Biochemist: The target is a carrier domain-containing protein from Pseudoalteromonas rubra.

Target sequence: MKSEIENLPFYRVLCEAIENVQAESLSVFTSLESEDDLHNMSIQRLGLDSVQIFELVGNIEDLFSITLSDAQVFECKTLGELRSLCEENGVC

Starting minibinder: SEEEVRRRWEEYMYPLERKSERDYAREHPGEGPGSPEEKQEFFFRRYPDEIIEAFHRYKEERREARRAAQ

All structures and outcomes here are computed predictions, untested by experiment.

The first step edits the binder with Y14F, E41Q and R66A. Y14 hydrogen-bonds to target D49 and rests against V51, while E41 and R66 form salt bridges with target K77 and D62. Favourable or unfavourable?

Structural biologist: Unfavourable, as predicted. F14 only grazes target V51, and both salt bridges go. Losing these polar links probably costs, though their shares can't be separated.

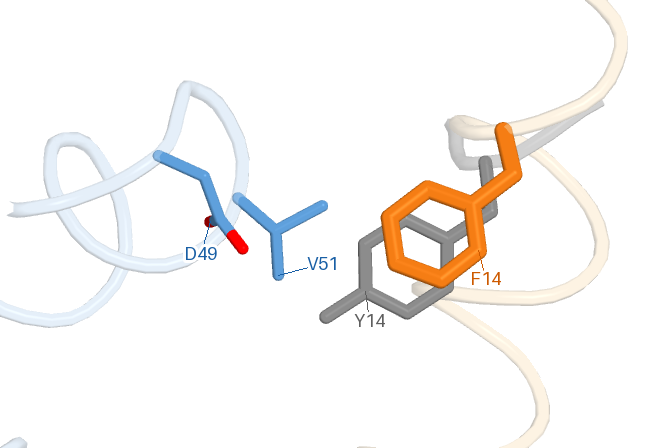
Y14F beside target D49 and V51, with the old side chain gray, the new one orange and target residues blue. Throughout, dashed lines are the polar contacts of just the one model drawn; the text follows the consensus of the predictions, so the two can differ.

Biochemist: Next, P48L and R62G, in helix 3. P48 touches target F74; R62 hydrogen-bonds to target N59 and the G58 backbone and pairs with D62. Better or worse than the baseline?

Structural biologist: Predicted worse. L48 still meets target F74, but G62 holds nothing. Glycine removes a long polar anchor and tends to loosen helices, making it the likelier cause.

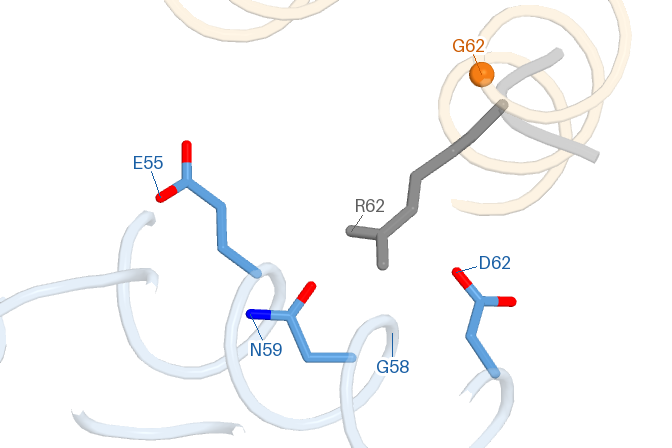
R62G with target E55, G58, N59 and D62.

Biochemist: Now I51M and R66E. I51 lies against target F54 and F74, and R66 pairs with target D62. Is this variant worse?

Structural biologist: Yes, far worse in the prediction. M51 keeps both aromatic partners, but E66 puts a negative charge beside target D62, plausibly repelling it. Binder Y14, F43 and F44 also lose some packing.

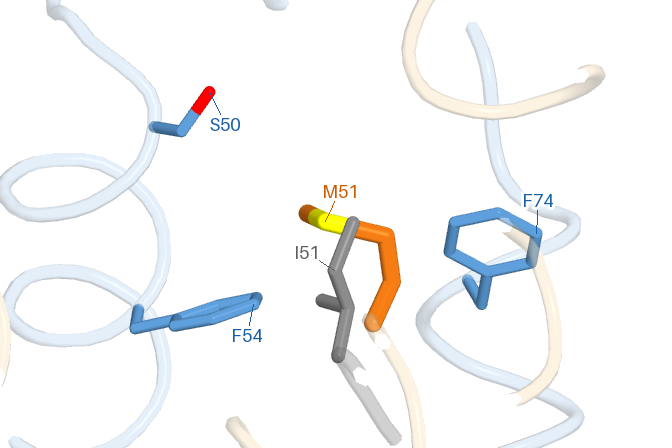
I51M with target S50, F54 and F74.

Biochemist: R6Y comes with Y58N. R6 forms a salt bridge with target E55, which Y58 just brushes. The effect?

Structural biologist: Negative, and strongly so, by prediction. No reliable bound arrangement emerges, so contacts can't explain it.

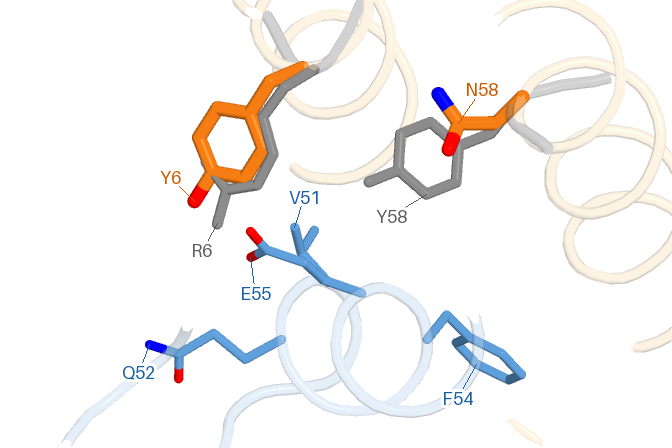
R6Y and Y58N laid onto the earlier design's pose, with target V51, Q52, F54 and E55.

Biochemist: Are Y14H and E17M favourable? In helix 1, Y14 engages target D49 and V51, and E17 hydrogen-bonds to target S50.

Structural biologist: They are predicted to be unfavourable. H14 scarcely reaches target V51, and M17 leans on D49. Both hydrogen bonds vanish, suggesting this spot needs well-placed polar groups.

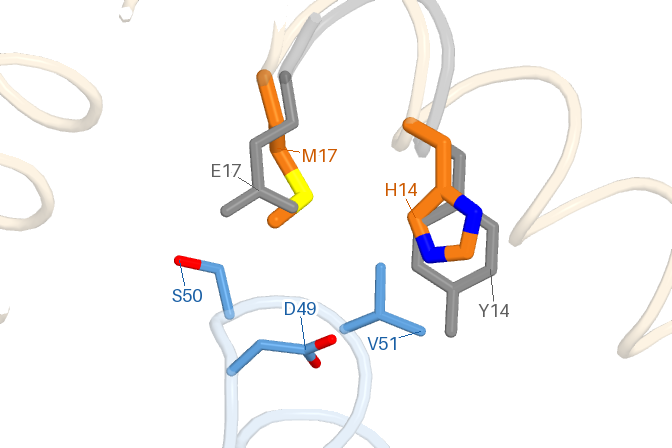
Y14H and E17M with target D49, S50 and V51.

Biochemist: Take R6S and F44Y. R6 pairs with target E55; F44, in helix 2, sits against target S50, F54 and F74. Better or worse?

Structural biologist: Predicted better, so this becomes the baseline. Y44 keeps target F54 and F74. S6 makes no lasting contact, but binder W9 now hydrogen-bonds to target E55. The smaller serine may make room for that, though neither edit is isolated.

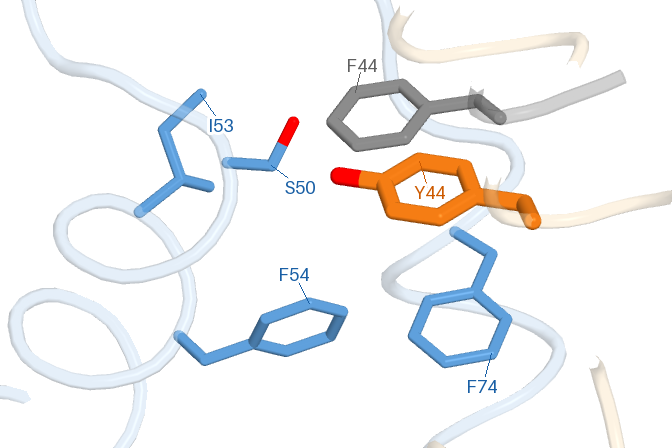
F44Y with target S50, I53, F54 and F74.

Biochemist: Then Y14I, R62K and R66W. Y14 contacts target D49 and V51, R62 holds target G58, N59 and D62, and R66 also pairs with D62. Is binding worse?

Structural biologist: Yes, it is predicted to be much worse, with no trustworthy placement. Disturbing anchors on two helices together may be too much.

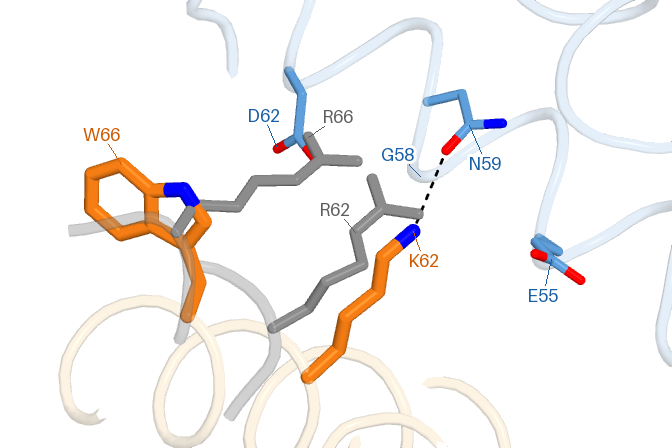
R62K and R66W with target E55, G58, N59 and D62.

Biochemist: What is the effect of P36R and R62E? P36 has no stable contact, while R62 holds target G58, N59 and D62.

Structural biologist: Strongly negative in the model, which can't place the binder with confidence. I suspect the charge reversal, since an acid replaces the partner of target D62.

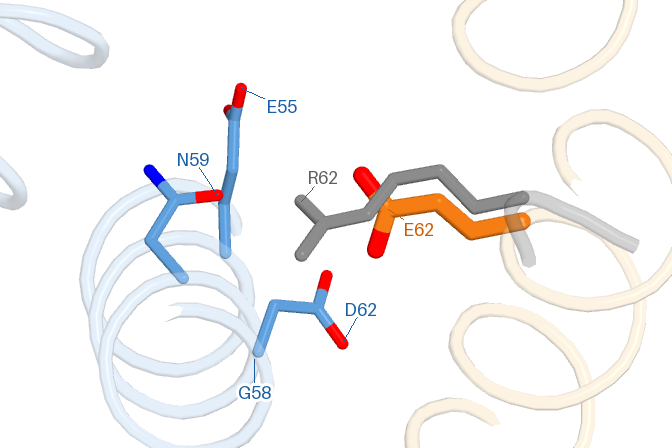
R62E with target E55, G58, N59 and D62.

Biochemist: Are E10R and K59R favourable? E10 sits near the like-charged target E55, and K59 pairs with target E61.

Structural biologist: Favourable, by prediction, and both are carried forward. R10 forms a salt bridge with target E55. R59 bridges target E61 and D70, touches T67 and hydrogen-bonds to the L68 backbone, while binder R63 gains hydrogen bonds to target T67 and the I66 backbone. Turning repulsion into attraction and offering arginine's broad donor group could both help on this acidic face.

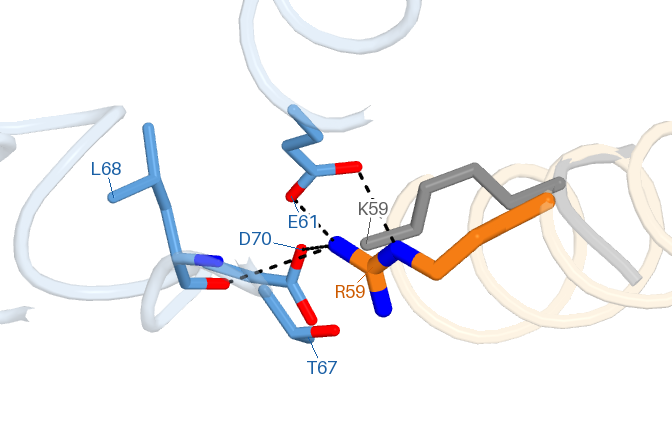
K59R with target E61, T67, L68 and D70.

Biochemist: Next are D23E, P36R and E41N. D23 and P36 lack lasting contacts; E41 pairs with target K77. Better or worse?

Structural biologist: Predicted worse than the baseline. E23 stays uninvolved, R36 hydrogen-bonds to the target's G47 backbone, and N41 trades its salt bridge for a hydrogen bond to target Q44. Binder R59 and R63 lose some contacts, which may outweigh the gains.

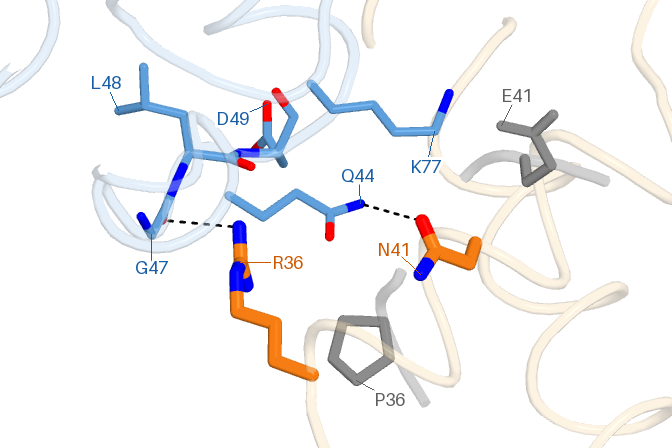
P36R and E41N with target Q44, G47, L48, D49 and K77.

Biochemist: Now P36R, D49Q and Y58W. Binder P36 and D49 have no regular partners, and Y58 rests on target E55. Is this one worse?

Structural biologist: No, it is predicted to be better and becomes the baseline. R36 hydrogen-bonds to target Q44, Q49 stays free, and W58 covers target E55 and G58. Glycine leaves a flat patch that could suit a broad ring, though credit can't be divided.

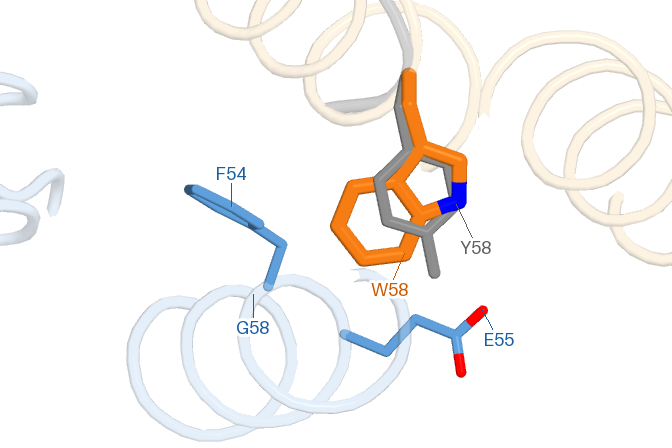
Y58W with target F54, E55 and G58.

Biochemist: R10F comes with R63G. R10 pairs with target E55; R63 bridges target E61 and D62 and hydrogen-bonds to I66 and T67. In a word?

Structural biologist: Negative, with a large predicted drop. F10 lies against target V51 and E55, G63 holds nothing, and binder W9 loses its hydrogen bond. Added packing apparently can't replace those charged links.

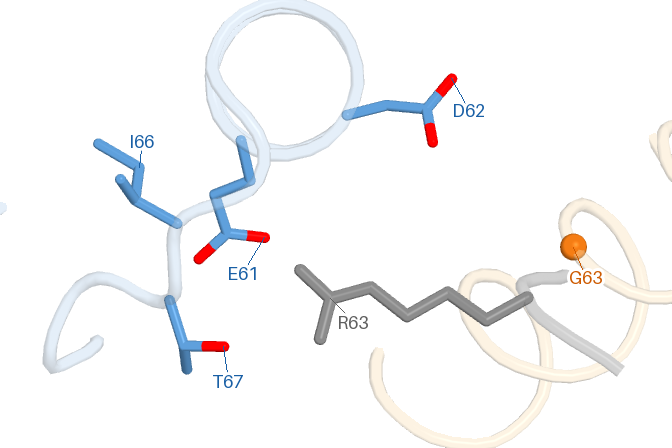
R63G with target E61, D62, I66 and T67.

Biochemist: Are Y44F and I51W favourable? Both old residues press against target F54 and F74.

Structural biologist: Very unfavourable, as computed, with no dependable arrangement. Phenylalanine fitted at 44 in the starting design, so the likelier problem is tryptophan crowding this patch.

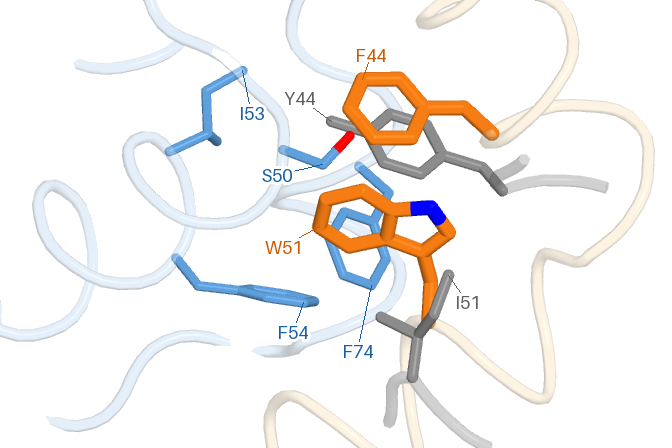
I51W and Y44F with target S50, I53, F54 and F74.

Biochemist: Then P33D, E41N and Y44F. P33 is a loop residue without stable contacts, E41 pairs with target K77, and Y44 meets target F54 and F74. Better or worse?

Structural biologist: Predicted better, giving a new baseline. D33 stays free, and F44 adds target S50. N41 and the binder's E37 backbone hydrogen-bond to target Q44, and R36 reaches the G47 backbone. Helix 2 may sit more snugly, although binder H56 lets go of target D70. E41N and Y44F each appeared in a losing step, so context seems to matter.

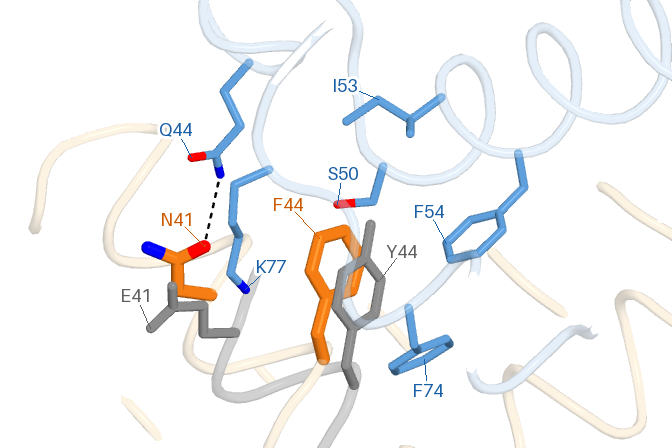
Y44F and E41N with target Q44, S50, I53, F54, F74 and K77.

Biochemist: Take F44L and R63Q. F44 touches target S50, F54 and F74; R63 holds target E61, D62, I66 and T67. Is binding worse?

Structural biologist: Yes, predicted far worse. L44 loses target S50, Q63 has no lasting partner, and several helix 2 hydrogen bonds disappear. Both the ring and the charge may be missed.

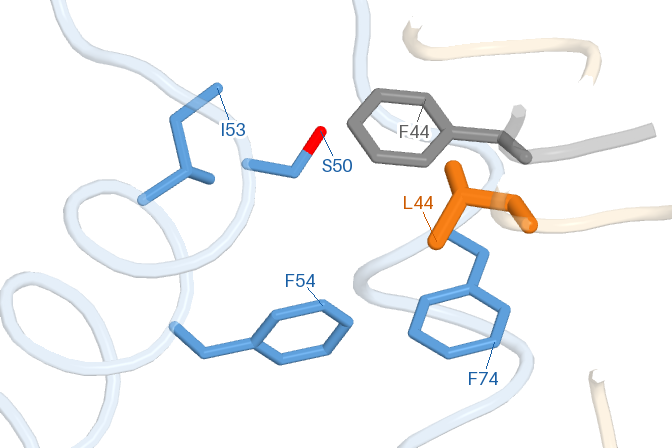
F44L with target S50, I53, F54 and F74.

Biochemist: What is the effect of R10M and F55L? R10 pairs with target E55, and F55 nestles against target F54, V57 and D70.

Structural biologist: Strongly negative in the prediction, with no convincing placement. Removing a salt bridge while shrinking a central hydrophobic residue could explain it.

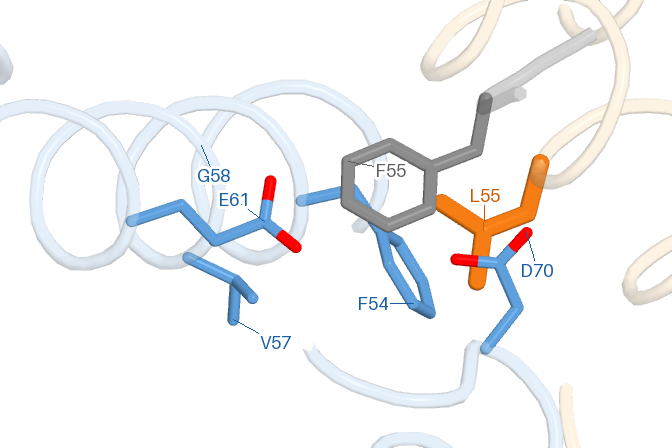
F55L with target F54, V57, G58, E61 and D70.

Biochemist: Which design is best overall?

Structural biologist: The baseline reached with P33D, E41N and Y44F. It also carries R6S, E10R, P36R, D49Q, Y58W and K59R, with position 44 back to its original phenylalanine. It is predicted to bind far better than the start, with a confidently modelled interface.

Final sequence: SEEEVSRRWREYMYPLERKSERDYAREHPGEGDGSREEKQNFFFRRYPQEIIEAFHRWREERREARRAAQ

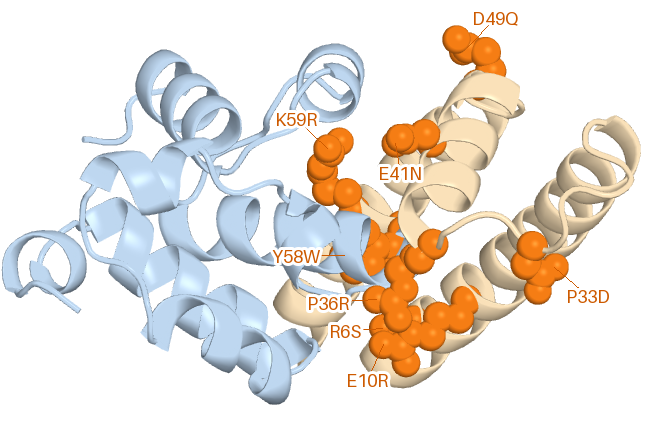
The final complex, with the target pale blue, the binder pale orange and side chains that differ from the start as orange spheres.

Biochemist: So what does this target want?

Structural biologist: The predictions favour a fitted hydrophobic centre with a positively charged rim. Binder W9, M13, F44, I51, I52 and F55 cover target V51, F54, V57 and F74, with W58 over target G58. Position 44 accepts phenylalanine or tyrosine. Arginines at 10, 59, 62, 63 and 66 meet target E55, E61, D62 and D70. Binder Y14 and E17 hydrogen-bond to target D49 and S50, while R36, Q40 and N41 supply polar partners around target Q44, G47 and L48.

Since edits came in groups, the cautions are inferences: avoid acids facing target E55 or D62, loss of those arginines or of Y14, tryptophan at 51, and leucine in place of the rings at 44 and 55.